# Mutating a nanobody against a DUF3828 protein

The target is a DUF3828 domain-containing protein from Enterobacterales.

Target sequence: MRRLFLIAMIFTPLAHAEITAQQQAVKFYNWYIQQAADLKNPLASPNLSRYVESNTYSSLMKAYKADEIDVDYFTKVQNFDDKDWLQHISADKVITDPVCTNVYMTFGQADKKHVSTCFVKEKGEWKIRSVTDIQ

Starting nanobody, numbered sequentially rather than by an antibody scheme: QVQLQESGGGLVQAGGSLRLSCAASGNVFNINQSGWYRQAPGKEREFVAAIKSDGKTRYADSVKGRFTISRDNAKNTVYLQMNSLKPEDTAVYYCASGFGIYWGQGTQVTVSS

Structure prediction before any mutation:
């Protein structure tokens, strides 16, 4: 008596899940603040353009080269504690409006900072269009 | 508003030394990095040195071993000690804070052969 066991191989296609605006926000701010921790200038990094919408990037670079920036564009502060912030980056909620997917960010533990980061899709990727200071 | 004021530039012979100072108004040196950049005529502004509030430093390869960045928190001042100066160190030196968001007016350093 030969019993044939048919092993059905279930082929599940690898789904390429797009990163959400929330995931992209956390990825960006970890990179951005790590540049500060490493004594680098993220505004001088070509990697910045991967995260920032092209018109916003061009305007920011013009302002940077003209020495017209009074506060950090992405964190809306003049100073921050990079060690505390690197351990306490959270994307708390997402609110979509007609212009943006807005990701509400919190930095730090004891002295918290809040911003809203506006994301748009550019060539299929979530990119920062603007940052709004909260509080 | 943060204001940065450089001083200590001048003319020096090759092999000589200068010490640059950057006095800040406000509390910009306590949390973030502060640093020095330089710009020679016809060139882009380039990184020279940076210091963090915990005393960590970073230097451009062209100045390692010759330049030392330091800070005095009581005076709210950052220094650049420049030793073994070369003609190629001739530039306007800028103090910077907050990733180069705040810039001083610059101080001229000229190294003659």
């Amino acid at each position: 008596m030969r019993r044939l066991f048919l092993i059905a191989m279930i082929f599940t296609p690898l789904a390429h899940a797009e990163i959400t605006a929330q995931q992209q926000a956390v990825k960006f701010y970890n990179w951005y603040i790590q540049q500060a921790a490493d004594l680098k200038n993220p505004l001088a990094s070509p990697n910045l353009s991967r995260y920032v919408e092209s018109n916003t990037y061009s305007s920011l670079m013009k302002a940077y080269k003209a020495d017209e920036i009074d506060v950090d564009y992405f964190t809306k502060v003049q100073n921050f504690d990079d060690k505390d912030w690197l351990q306490h980056i959270s994307a708390d909620k997402v609110i979509t409006d007609p212009v943006c997917t807005n990701v509400y960010m919190t930095f730090g533990q004891a002295d918290k900072k809040h911003v809203s980061t506006c994301f748009v899709k550019e060539k299929g990727e979530w990119k920062i269009r603007s940052v709004t200071d909260i509080q | 508003q943060v204001q940065l004021q450089e001083s200590g530039g001048g003319l020096v012979q090759a092999g000589g030394s200068l010490r640059l100072s950057c006095a800040a108004s406000g509390n910009v040196f306590n949390i973030n990095q502060s640093g020095w950049y330089r710009q020679a005529p016809g060139k882009e502004r380039e990184f020279v040195a940076a210091i963090k509030s915990d005393g960590k430093t970073r230097y451009a390869d062209s100045v390692k071993g010759r330049f030392t960045i330091s800070r005095d928190n009581a005076k709210n001042t950052v220094y650049l000690q420049m030793n073994s100066l070369k003609p190629e160190d001739t530039a306007v030196y800028y103090c910077a804070s907050g990733f180069g968001i705040y810039w001083g007016q610059g101080t001229q350093v000229t190294v003659s052969s």

Every structure and binding outcome here is computed, and none is measured.

## CDR3 and CDR2 around target residues 36–42

The first mutant is I31L/F99H. Binder I31, in CDR1, rests on target N79 and F80. F99, in CDR3, contacts target A36, N41, P42 and F80, and its backbone hydrogen-bonds to N41. Predicted recognition of the target is far poorer than for the starting design, which remains the current lead. No reliable complex emerges, and the effects of the two mutations cannot be separated.

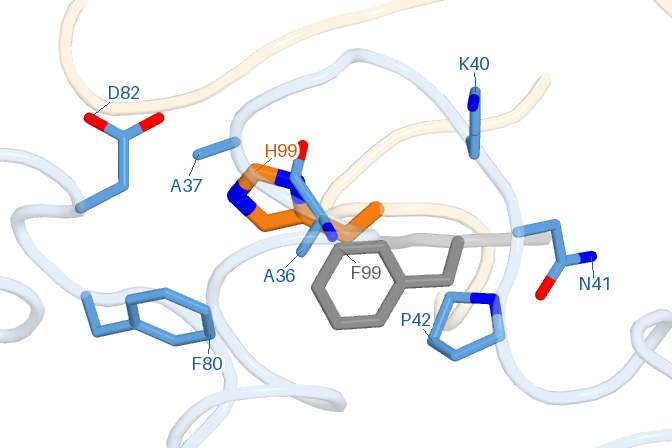
F99H near target A36, N41, P42 and F80, with the old side chain gray, the new one orange and target residues blue. Throughout, dashed lines are the polar contacts of just the one model drawn; the text follows the consensus of the predictions, so the two can differ.

R58E/F99W changes the same phenylalanine along with CDR2 R58, which lies against target L39 and K40 and hydrogen-bonds to the L39 backbone. Introduced into the current lead, the pair produces a large loss in predicted binding. Glutamate cannot donate arginine's hydrogen bond, and tryptophan may be too bulky, but there is no dependable model to check either idea.

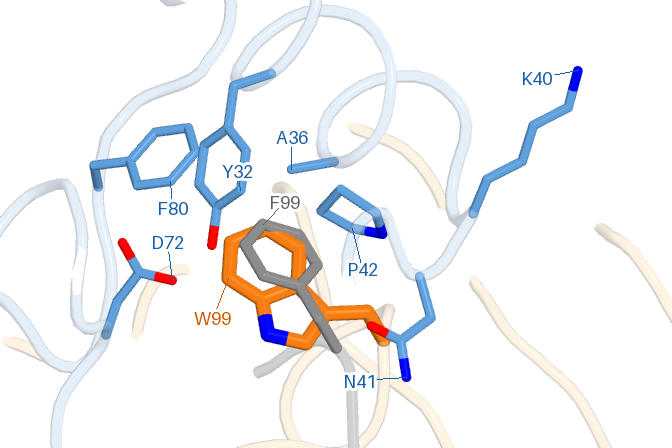
F99W among target Y32, A36, P42 and F80.

I51L alters a CDR2 residue that only grazes target L39. The computed verdict is a severely impaired binder. So slight a contact does not explain this, though moving the side chain's branch point might disturb the packing that supports CDR2.

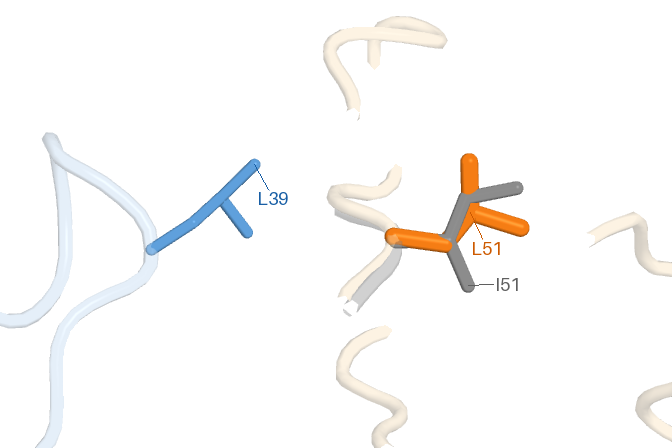
I51L near target L39, overlaid on the earlier pose.

D54T/R58N replaces binder D54, which forms a salt bridge with target K83, and the arginine beside target L39 and K40. The mutant is predicted to hold the target far more loosely than the current lead does. Its placement is uncertain, but threonine lacks the charge for the bridge, and asparagine may be too short to reach the target backbone.

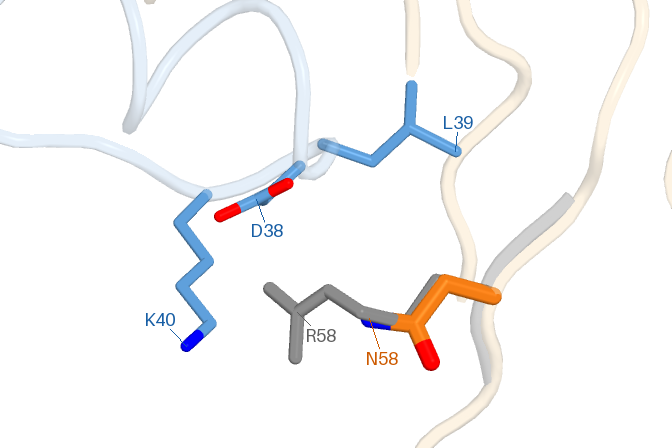
R58N near target D38, L39 and K40, overlaid on the earlier pose.

F99T, on its own, removes the ring that meets target A36, N41, P42 and F80. Modelled recognition is about the same, and the mutation is not carried forward. T99 still touches A36 and P42 and keeps the backbone hydrogen bond to N41. The aromatic ring therefore seems dispensable when a small branched side chain preserves these contacts.

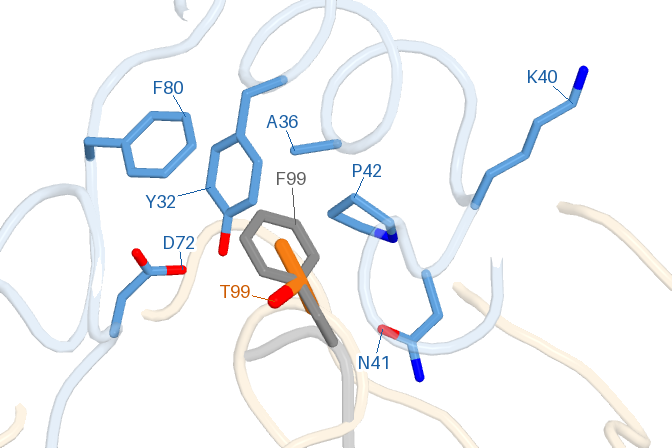
F99T beside target A36, N41, P42 and F80.

A50E puts an acid in place of the CDR2 alanine that sits against target L39. It produces a steep loss in predicted binding, with no credible bound arrangement. A longer, charged side chain probably fits poorly where a methyl group meets leucine.

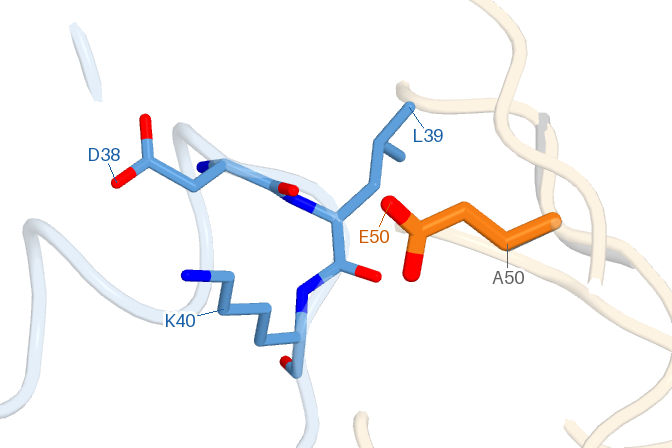
A50E near target D38, L39 and K40, overlaid on the earlier pose.

## The CDRs against the target's loops

N32I/I101D changes CDR1 N32, which hydrogen-bonds to the backbone of target Q78, and CDR3 I101, which lies along target I69, D70, V71 and D72. The prediction is a badly impaired binder that cannot be placed with confidence. Either change could be responsible: isoleucine's side chain cannot hydrogen-bond, and aspartate would bring negative charge toward two target acids.

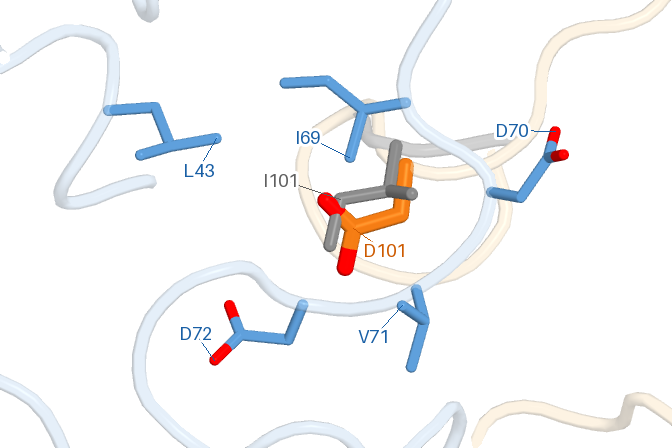
I101D near target L43 and I69 through D72, overlaid on the earlier pose.

In V28T/A50L, the original valine brushes target N79 and the alanine meets target L39. The binder is expected to hold on much more weakly than the current lead. No trustworthy complex shows why. Leucine, like glutamate, may overfill position 50, although V28T could also contribute.

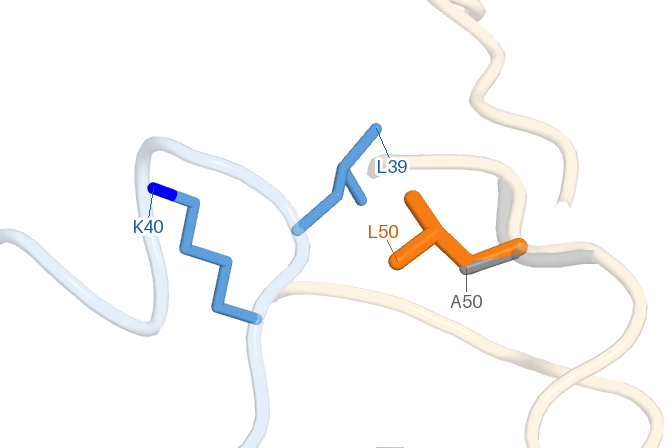
A50L near target L39 and K40, overlaid on the earlier pose.

R58L/F99R revisits the arginine on target L39 and K40 and the phenylalanine on target A36, P42 and F80. Predicted recognition is far poorer, and the binding geometry is unresolved. Leucine gives up a hydrogen-bond donor, while the new arginine brings charge to a largely nonpolar patch. Either may be costly.

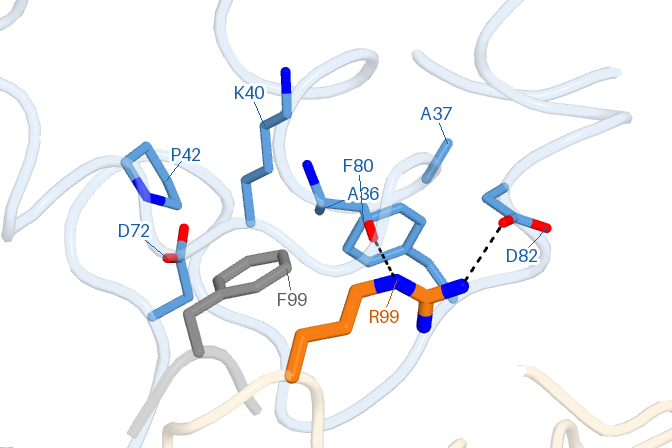
F99R among target A36, P42, D72, F80 and D82.

V28N/F99L replaces the valine at the edge of target N79 and the same CDR3 phenylalanine. The pair produces a gain in predicted binding and becomes the current lead. Binder N28 has no persistent target contact, while L99 rests on target A36 and F80.

Elsewhere, the backbones of binder N30 and N32 gain hydrogen bonds to target N79, and binder Q33 gains one to target D82. Binder I31 loses its contact with N79, and framework W103 loses its hydrogen bond to target D67. A resettling of CDR1 may underlie the gain, but neither mutation can be credited alone.

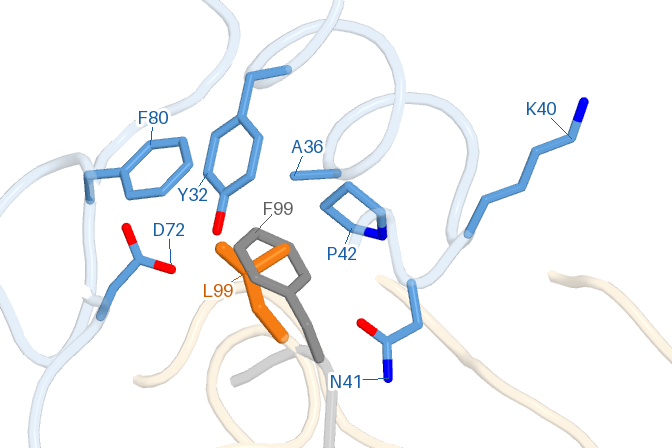
F99L beside target Y32, A36, P42 and F80.

## CDR1 at target N79 and CDR2 at target L39

F29V shrinks a CDR1 phenylalanine that leans on target N79. The computed verdict is a greatly impaired binder relative to the current lead. Without a reliable complex, it is unclear whether losing the ring or introducing valine is responsible.

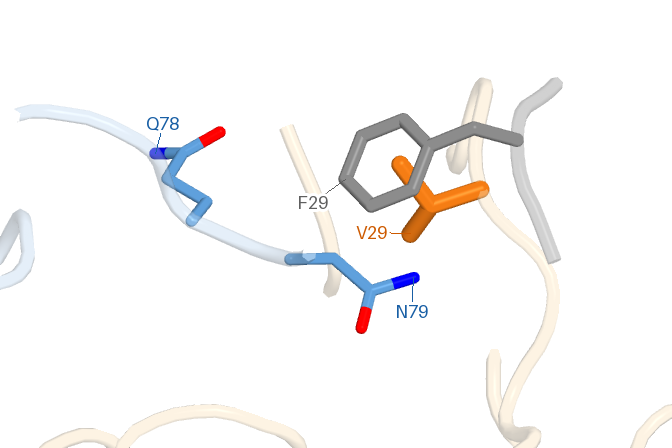
F29V near target Q78 and N79, overlaid on the earlier pose.

A50V/R58F changes two binder residues that touch target L39, one also bonding to its backbone. The modelled hold on the target becomes far looser, with no well-defined pose. Crowding at 50 or the missing hydrogen bond at 58 would each agree with the earlier mutants at these positions.

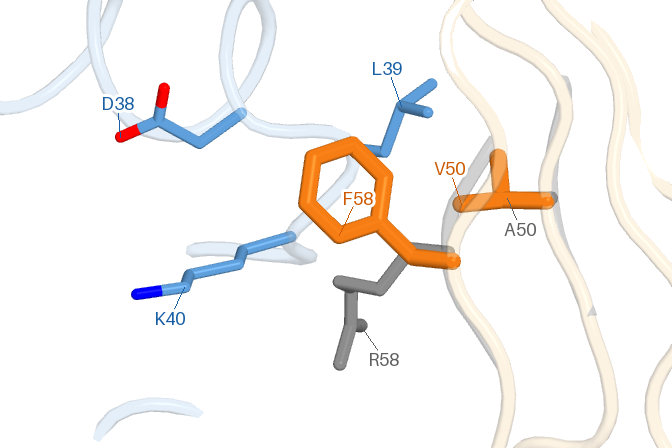
A50V/R58F near target D38, L39 and K40, overlaid on the earlier pose.

T57L replaces a CDR2 threonine in marginal contact with target L39. Predicted recognition is much poorer, which the contacts do not explain. The threonine may help maintain the strand that positions binder K56 and R58 against L39.

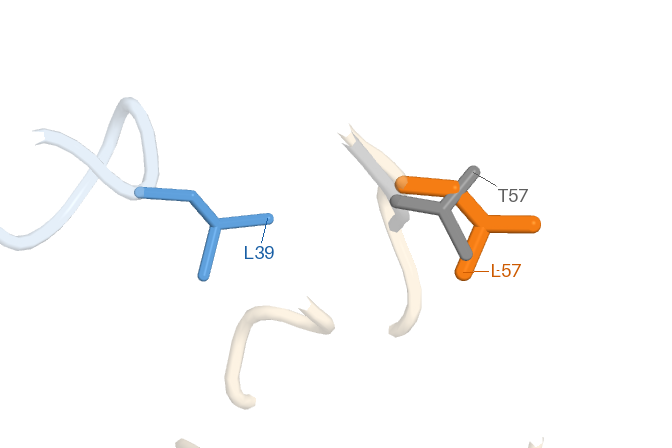
T57L near target L39, overlaid on the earlier pose.

F29S swaps the ring on target N79 for a small polar side chain. It produces a gain in computed binding and joins V28N/F99L in the current lead. S29 makes no lasting target contact. Binder N32 gains a hydrogen bond to the backbone of target F80, while binder Q33 loses its bond to target D82 and binder L99 loses contact with F80.

Valine and serine both remove the ring, so its loss alone cannot explain their opposite outcomes. Serine may allow a CDR1 conformation that the nonpolar, beta-branched valine disfavors.

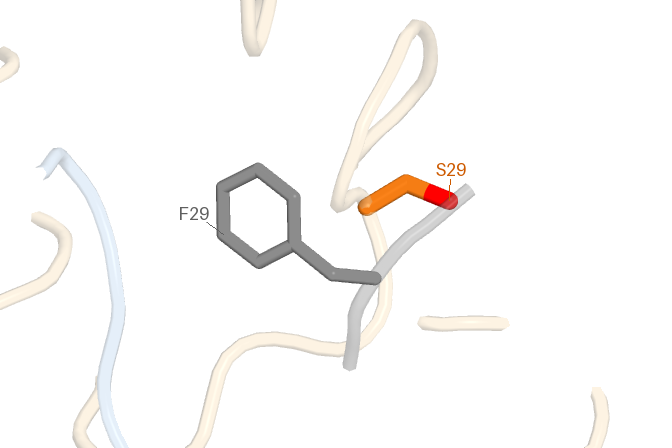
F29S with the old binder overlaid on the new pose, and no target residue near enough to draw.

## The surface around target F80 and D82

Q33F/L99I changes two neighbors of target A36. In the current lead, binder Q33 also touches target L39, while L99 also touches target Y32 and P42 and bonds through its backbone to target N41. The predicted verdict is an improved binder, and both mutations are carried forward.

F33 lies against target A36, F80 and D82, I99 keeps the leucine's contacts, and binder Q1 loses a hydrogen bond to target Q78. Nonpolar packing by the new ring is a plausible source of the gain, but neither mutation is tested separately.

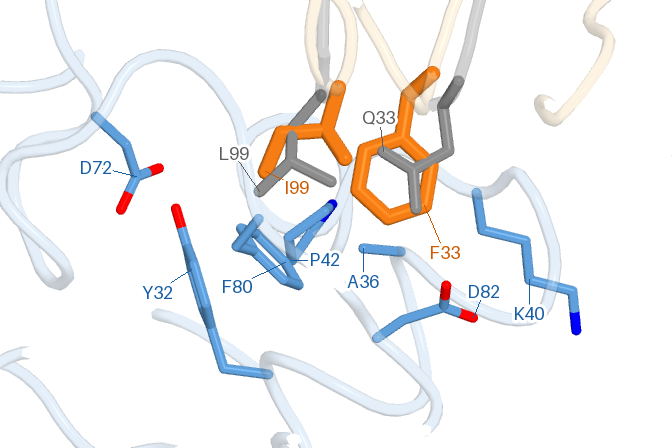
Q33F/L99I among target Y32, A36, P42, F80 and D82.

N32Y replaces a binder asparagine whose side chain hydrogen-bonds to target D82 and the F80 backbone, and whose own backbone bonds to target N79. The mutant is predicted to hold the target more loosely than the current lead does, and is not kept.

Binder Y32 retains the backbone bond and lies across target N79, F80 and D81, but both side-chain hydrogen bonds disappear. Target N79 gains bonds from binder F33 and S97 and loses the one from N30, while binder I101 picks up target V71. The added contacts apparently do not make up for asparagine's compact polar fit.

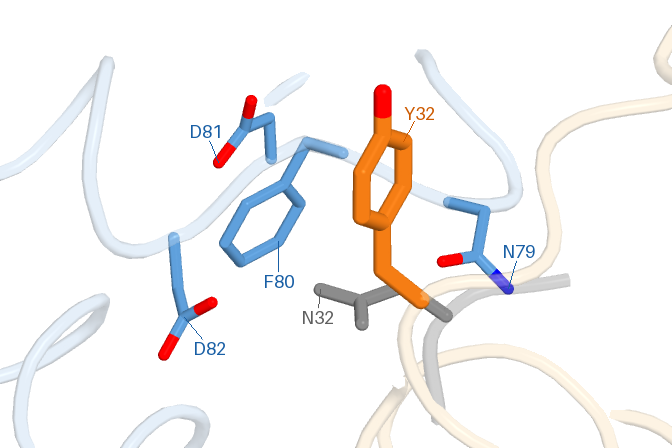
N32Y beside target N79, F80, D81 and D82.

## The whole interface

The best design carries V28N/F29S/Q33F/F99I relative to the start. Its predicted binding is far better, and its interface is modelled with confidence.

Final sequence: QVQLQESGGGLVQAGGSLRLSCAASGNNSNINFSGWYRQAPGKEREFVAAIKSDGKTRYADSVKGRFTISRDNAKNTVYLQMNSLKPEDTAVYYCASGIGIYWGQGTQVTVSS

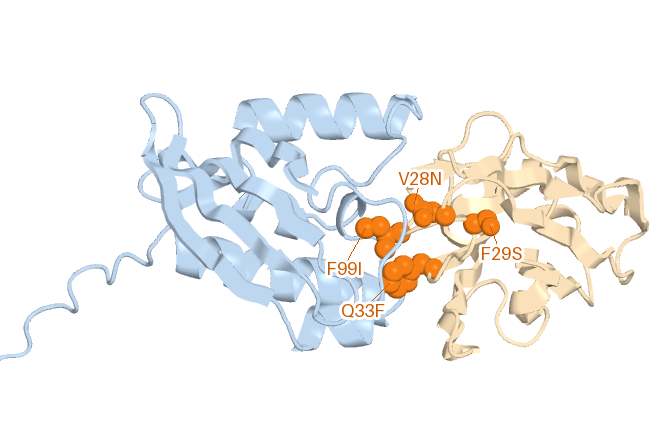
The final complex, with the target pale blue, the binder pale orange and side chains that differ from the start as orange spheres.

Around target L39, the predictions favor leaving CDR2 intact. Binder A50 stays small, K52, K56 and R58 lay their long side chains against the leucine, and R58 bonds to its backbone. Complementary charges add salt bridges: binder K52, D54, K56 and framework R45 pair with target D82, K83, D38 and D67, respectively. Framework W103 also hydrogen-bonds to D67 in the final model.

In CDR1, they favor serine at 29, backbone bonds from 30 and 32 to target N79, a hydrogen-bonding asparagine at 32, and phenylalanine at 33 when paired with I99. In CDR3, a medium-sized aliphatic residue at 99 suits target Y32, A36 and P42 while its backbone bonds to N41, and isoleucine at 101 meets target L43, I69 and D72.

The predictions disfavor valine at binder position 29, tyrosine at 32, glutamate at 50, and leucine at 51 or 57, even though those last two positions hardly contact the target. Other enlargements at 50, replacements of D54 or R58, an acid at 101, and histidine, tryptophan or arginine at 99 also look risky, though that evidence comes only from double mutants.